A helical minibinder against dCTP deaminase

The starting design is a 65-residue minibinder that sets three helices against a tryptophan-rich patch of strands and loops on dCTP deaminase from Methylobacterium.

Target sequence: MAILPAQTIRAIRPIYPFVERSVFEGRSYGLSSAGYDVRIAQDIWLWPFWGRLASTIEHFDIPTDVLARVCDKSSNARKFIMVQNTVAEPGWKGFLTLELTRFLPWPVKIKAGTPIAQIIFERLEEPTEQPYEGRYQNQAAGPQPAIPATLENVG

Starting binder sequence: QSPVVRRAEAILEAASFFLQKLSEEERREMVDQYVEHAGADFSPAEKEASRERLMAIIRRLLAAQ

Co-folded model of the target and the binder:
């Protein structure tokens, strides 16, 4: 199992729109050496210790032999804007919902288009025989609330 | 007043220094988003009253600076 480098991410194109390394207001986004930096789709005000849901501009199409991890970007973490480090499972398709929290005692604004998280992709030893078929499959654009689990939609 | 409004009031009173760095439009946007998300269960009238109260608190804090 290995972390996918830029050339492999480019070849499989697990994210749409797919862009090469680019800059938005001094922050990088798009393809990096071993990941992909995604952007927030909304103008968001984060109030202290009050979490908010947001979403990515990008749509994901995760192959059945790849797992994706949502990681913080240093530039946002230095402002104590935390992104929950969730997992996009093999076979998942959709727009990513972001779970954001602010850990300083005053509100901060994040502009739409701001690079907000980096995605690390890992190759499974083999394609999973249980690709994602859960409740967030084909998740629409915009932030989506939690959906209760059932045995038919678990995941 | 609701716990939603009281929490925002406490945050603003404890750390108001950043308000002068915002435009009036940004202050209003900040308050509106808070009320819409933290007060999602509020009626439209309650949301409007909450926005007005928080904007009044902001104006008072700015005048005191």
């Amino acid at each position: 199992m290995a972390i996918l480098p830029a050339q492999t991410i480019r070849a499989i194109r697990p994210i749409y729109p797919f862009v090469e390394r680019s800059v938005f207001e001094g922050r990088s986004y798009g393809l990096s050496s071993a990941g992909y930096d995604v952007r927030i789709a909304q103008d968001i005000w984060l109030w202290p210790f009050w979490g908010r849901l947001a979403s990515t501009i990008e749509h994901f199409d995760i192959p059945t032999d790849v797992l994706a991890r949502v990681c913080d970007k240093s530039s946002n973490a230095r402002k104590f804007i935390m992104v929950q480090n969730t997992v996009a499972e093999p076979g998942w398709k959709g727009f990513l919902t972001l779970e954001l929290t602010r850990f300083l005692p005053w509100p901060v604004k994040i502009k739409a288009g701001t690079p907000i998280a980096q995605i690390i992709f890992e190759r499974l030893e083999e394609p999973t025989e249980q690709p994602y078929e859960g409740r967030y499959q084909n998740q629409a654009a915009g932030p989506q609330p939690a959906i209760p689990a059932t045995l038919e939609n678990v995941g | 007043q609701s716990p939603v409004v009281r929490r925002a009031e406490a945050i603003l009173e404890a750390a108001s220094f950043f308000l002068q760095k915002l435009s009036e439009e940004e202050r209003r946007e900040m308050v509106d988003q808070y009320v819409e998300h933290a007060g999602a269960d509020f009626s439209p009238a309650e949301k409007e009253a909450s926005r007005e109260r928080l904007m009044a608190i902001i104006r008072r804090l700015l005048a005191a600076q």

The binder's first helix lies along target W47, P48 and W50, its second meets target W106 and P107, and its third crosses target W45 and W47 near the charged D43, R52 and K109. All structures and outcomes here come from computation, and none from an assay. Each variant is compared with the current lead, initially the starting design, and a mutation is carried forward only where stated.

The first mutation, F18→Y, alters a second-helix ring that rests on target W106 and P107. Predicted binding worsens. Tyrosine keeps both contacts and adds a hydrogen bond to the P107 backbone, so the contacts alone do not explain the loss.

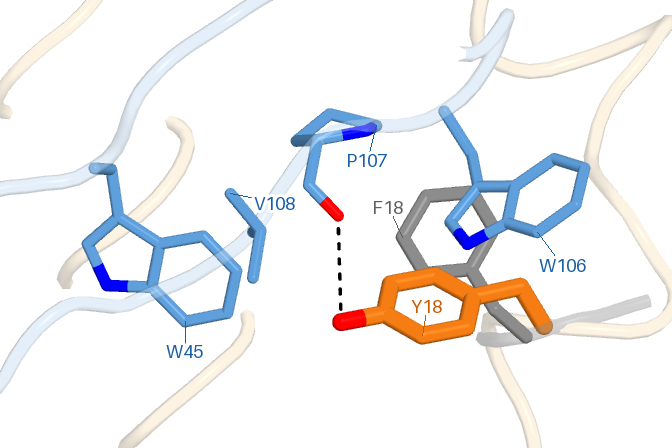
F18→Y beside target W45, W106 and P107, with the old side chain gray, the new one orange and target residues blue. Each close-up shows one of several predicted models, with close polar atoms joined by dashes; the text counts only contacts that most of the models share.

E29→I replaces a third-helix glutamate that forms a salt bridge with target K109, hydrogen-bonds to W45 and lies near the like-charged D43. The variant is predicted to bind far less strongly than the current lead. It cannot be placed reliably on the target, which suggests that the glutamate's polar contacts help position the helix.

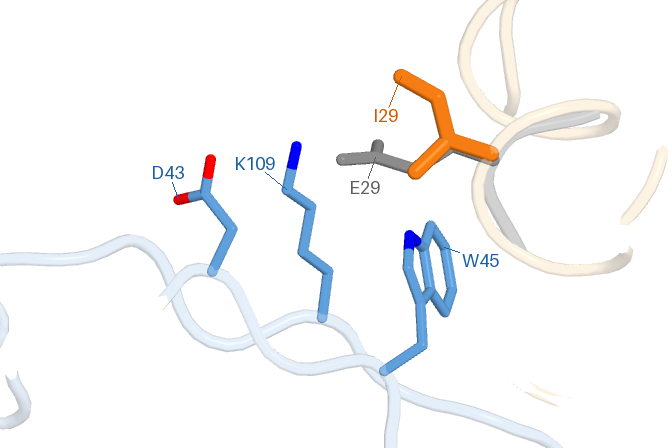
E29→I, overlaid on the earlier pose, near target D43, W45 and K109.

F17→H changes a second-helix residue that touches target W106. The mutation seems to leave predicted affinity about intact. Histidine also lies against W106, so a more polar ring can apparently do the same job.

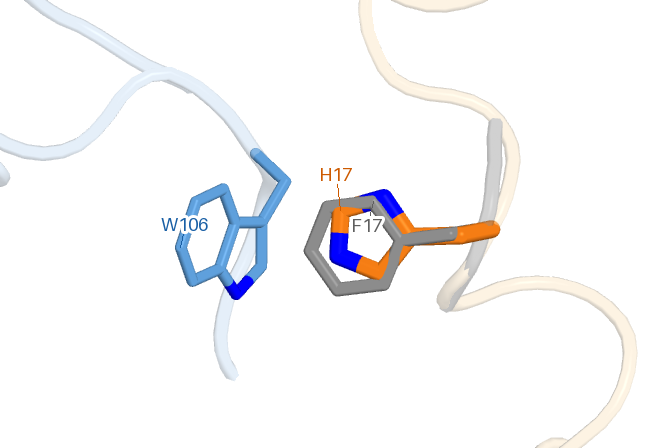
F17→H beside target W106.

Binder H37, in the third helix, leans on target R52. With H37→D, the binder ranks below the current lead in predicted binding. Aspartate forms a salt bridge with R52, and binder Q33 settles against that arginine, but these gains may not repay the loss of the ring.

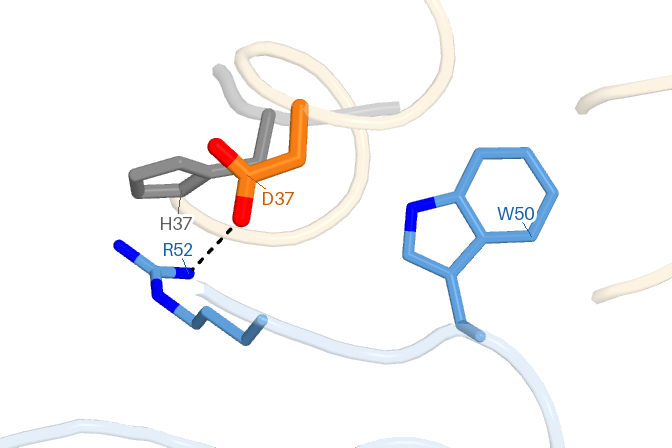
H37→D beside target W50 and R52.

A15→M lengthens a binder loop residue in contact with target W106. The computed result is a loss in affinity. Methionine reaches target P48 and P107 instead, and binder E26 meets target W45, while binder F17 and A38 leave target W106 and W50, respectively. The added bulk probably shifts the binder.

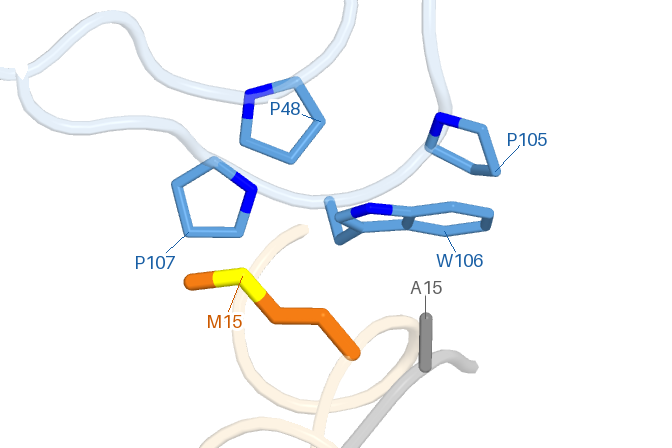
A15→M among target P48, P105, W106 and P107.

F18→I puts a branched side chain in place of the ring against target W106 and P107. Modelled binding weakens, although isoleucine touches both residues. Together with the tyrosine result, this suggests a preference for the particular shape of phenylalanine.

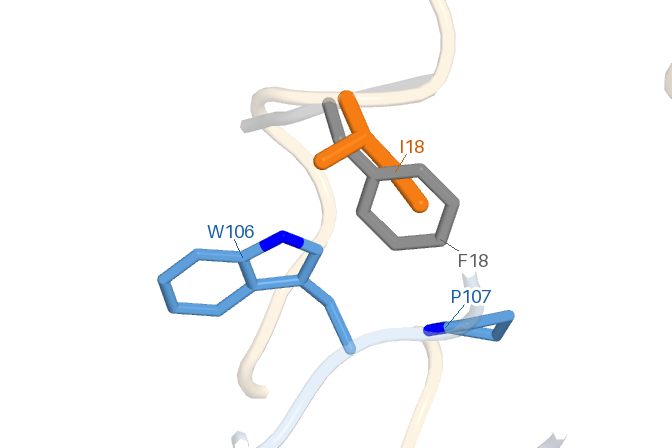
F18→I beside target W106 and P107.

R7→L replaces a first-helix arginine that touches target W50 and hydrogen-bonds to the P48 backbone. This variant is predicted to bind more strongly than the current lead. Leucine gives up the hydrogen bond but nestles against target F49 and W50, and binder V4 now reaches W50 too. A nonpolar side chain likely suits this aromatic loop better, and the variant becomes the current lead.

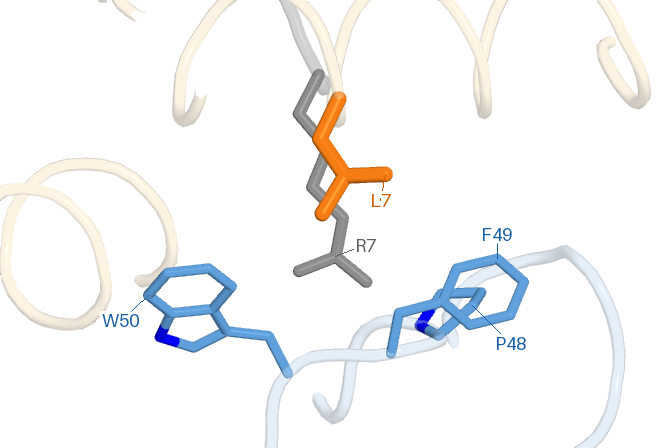
R7→L beside target P48, F49 and W50.

One helical turn along, binder I11 fits against target W47, P48 and F49. I11→M sharply diminishes predicted affinity. Methionine keeps W47 and P48 but loses F49, as does binder L7, and binder V4 leaves target W50. Compact, branched isoleucine may seat this helix better than a long, flexible chain.

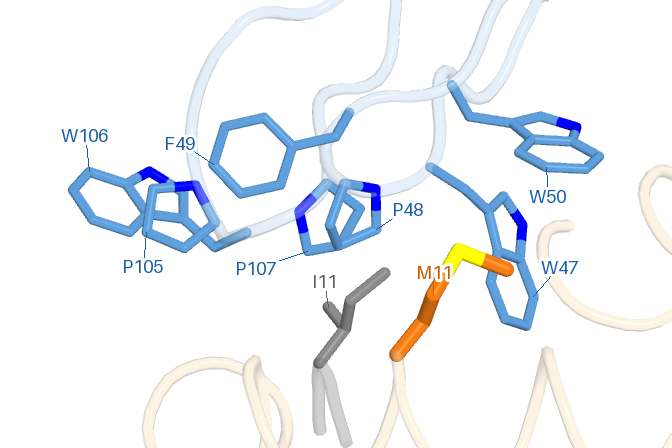
I11→M among target W47, P48, F49 and W50.

Binder A38, in the third helix, touches target W50. With A38→Y, the binder is expected to rank alongside the current lead. Tyrosine keeps W50 and hydrogen-bonds to the backbone of target G51, while binder H37 loses those same contacts. The exchange may simply cancel out.

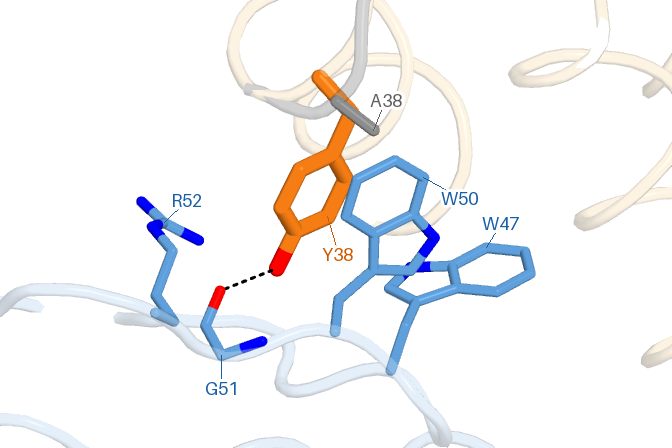
A38→Y beside target W50, G51 and R52.

Q33→D alters a third-helix glutamine that lies against target I44 and W45 and hydrogen-bonds to R52 and the backbones of D43 and W45. The prediction is a gain in affinity. Aspartate retains the W45 contacts and forms a salt bridge with R52, to which binder H37 now hydrogen-bonds. Binder E26 takes over from E29 against target W45, and E29 no longer sits near target D43. Better charge pairing is the likely reason, and D33 joins L7 in the current lead.

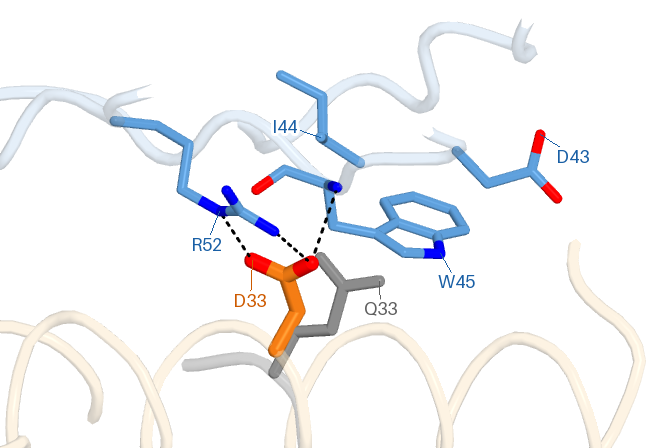
Q33→D among target D43, I44, W45 and R52.

V31→Y enlarges a third-helix residue that only grazes target W47. Predicted binding worsens greatly, and no dependable bound arrangement emerges. Tyrosine might crowd the interface or the binder's own helices, but there are no contacts to settle the question.

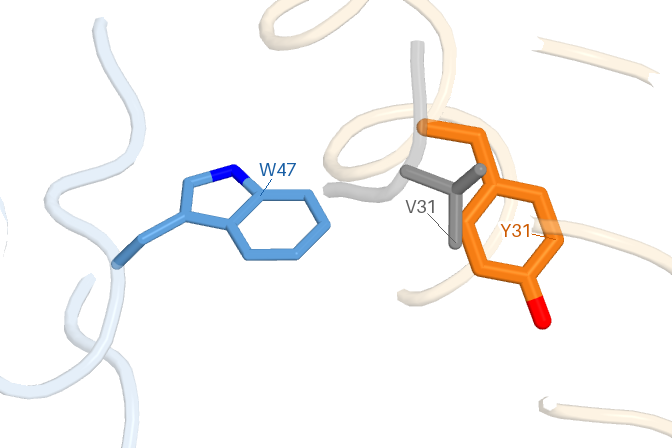
V31→Y near target W47.

I11→M is now made with D33 present, again replacing the isoleucine against target W47, P48 and F49. In the model, the variant binds less strongly than the current lead. Methionine and binder L7 both miss F49, binder V4 leaves target W50, and binder D33 loses its hydrogen bond to the target W45 backbone. The recurrence points to a poor fit for methionine itself.

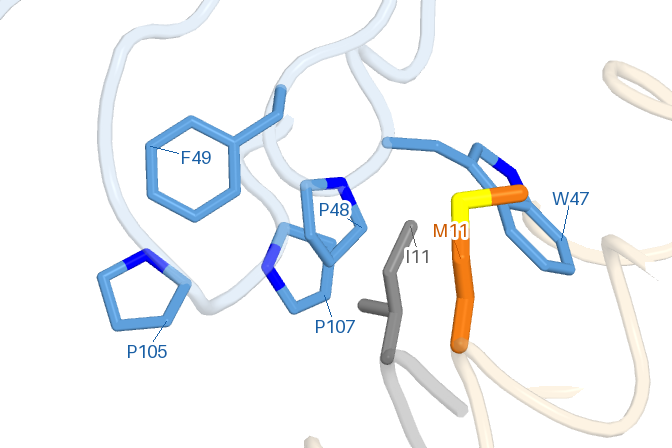
I11→M beside target W47, P48 and F49.

Binder Y34, in the third helix, contacts target W47 and W50. Y34→I seems to cut predicted affinity severely. Isoleucine still touches both, so the partners alone give no explanation, though a broad aromatic face plausibly covers tryptophans better.

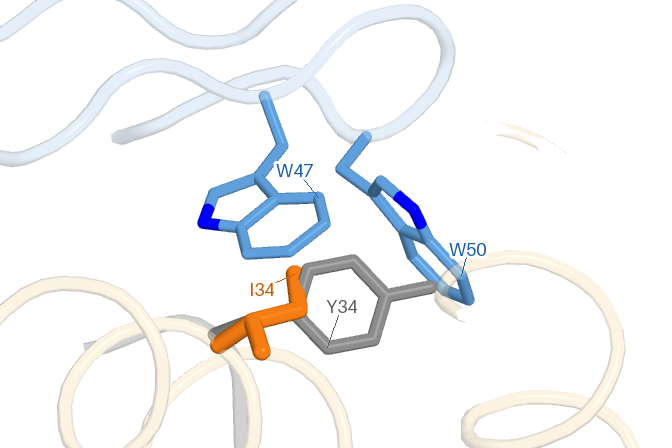
Y34→I beside target W47 and W50.

Binder A8, in the first helix, sits against target W47. With A8→W, the binder falls far below the current lead in predicted binding. The new ring reaches target W47 and W50, but binder V4, L7 and I11 lose target W50, F49 and W47, respectively. Alanine's small size probably lets its neighbors approach.

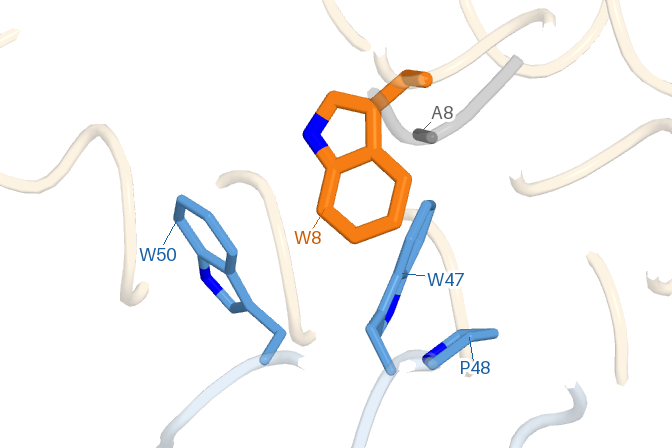
A8→W beside target W47, P48 and W50.

D33→S removes the carboxylate that pairs with target R52 and hydrogen-bonds to the W45 backbone. The calculation indicates a loss in affinity. Serine touches W45 and hydrogen-bonds to R52, but lacks the salt bridge and backbone bond. Since neutral glutamine also trails aspartate, the charge probably matters.

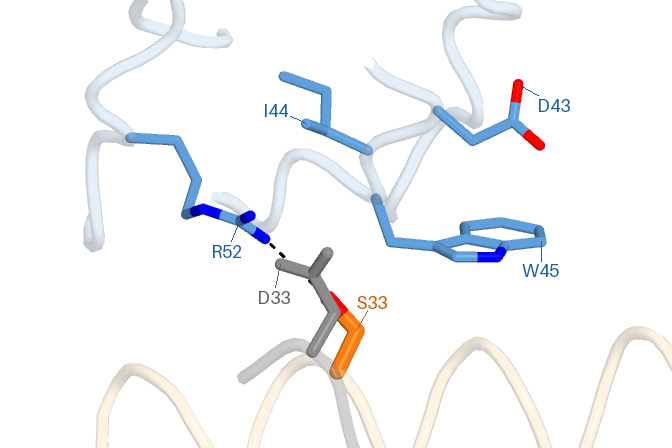
D33→S among target D43, I44, W45 and R52.

I11→P places proline in the first helix, where isoleucine meets target W47, P48 and F49. Predicted binding drops steeply. Proline only brushes W47 and P48, while binder L7 loses target F49 and binder V4 and A38 lose target W50. Its short reach and tendency to disrupt helices probably both contribute.

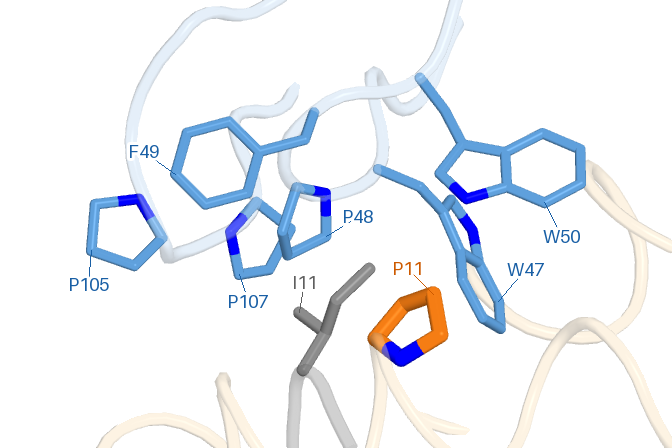
I11→P among target W47, P48, F49 and W50.

H37→Q replaces the histidine that now both rests on target R52 and hydrogen-bonds to it. The variant is computed to bind less strongly than the current lead. Glutamine stays against the arginine without the hydrogen bond. As with aspartate at this position, the missing ring may be part of the cost.

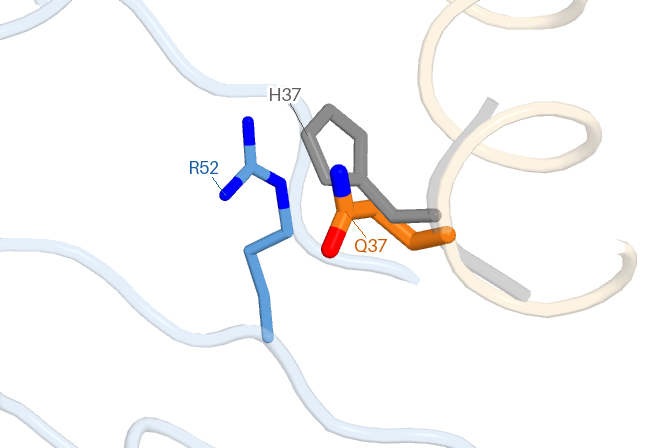
H37→Q beside target R52.

Binder M30, in the third helix, lies among target W45, W47 and P107, and its backbone hydrogen-bonds to W47. M30→E greatly diminishes predicted affinity. The variant has no trustworthy placement on the target, perhaps because a charge is costly to bury among these nonpolar rings.

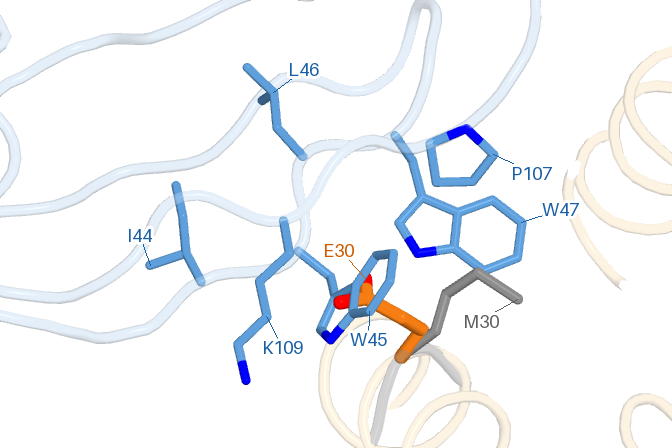
M30→E, overlaid on the earlier pose, among target W45, W47 and P107.

The best design overall carries R7→L and Q33→D. Its interface is modelled with confidence, and it ranks far above the starting design in predicted binding.

Final binder sequence: QSPVVRLAEAILEAASFFLQKLSEEERREMVDDYVEHAGADFSPAEKEASRERLMAIIRRLLAAQ

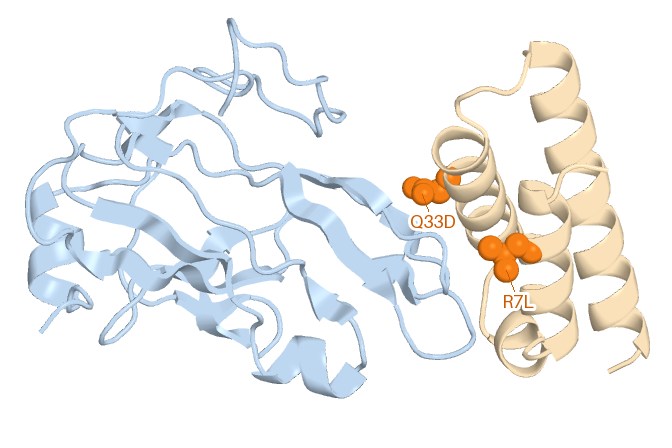
The whole final complex, with the target pale blue, the binder pale orange and the side chains from R7→L and Q33→D as orange spheres.

Against this target, the predictions favor a closely fitted nonpolar surface over the tryptophans. On the binder, that means leucine at 7 and isoleucine at 11 along the target loop from W47 to W50, phenylalanine at 18 against target W106 and P107, methionine at 30 between target W45 and W47, and the tyrosine ring at 34 against target W47 and W50. Beside this patch they favor acidic side chains at binder positions 29 and 33, paired with target K109 and R52, respectively, and histidine at 37 against R52. Binder positions 17 and 38 tolerate histidine and tyrosine, respectively, without clear gain. The changes to avoid are added bulk at 8, 15 or 31, methionine or proline at 11, a negative charge at 30, and loss of the rings at 18, 34 and 37 or the acids at 29 and 33.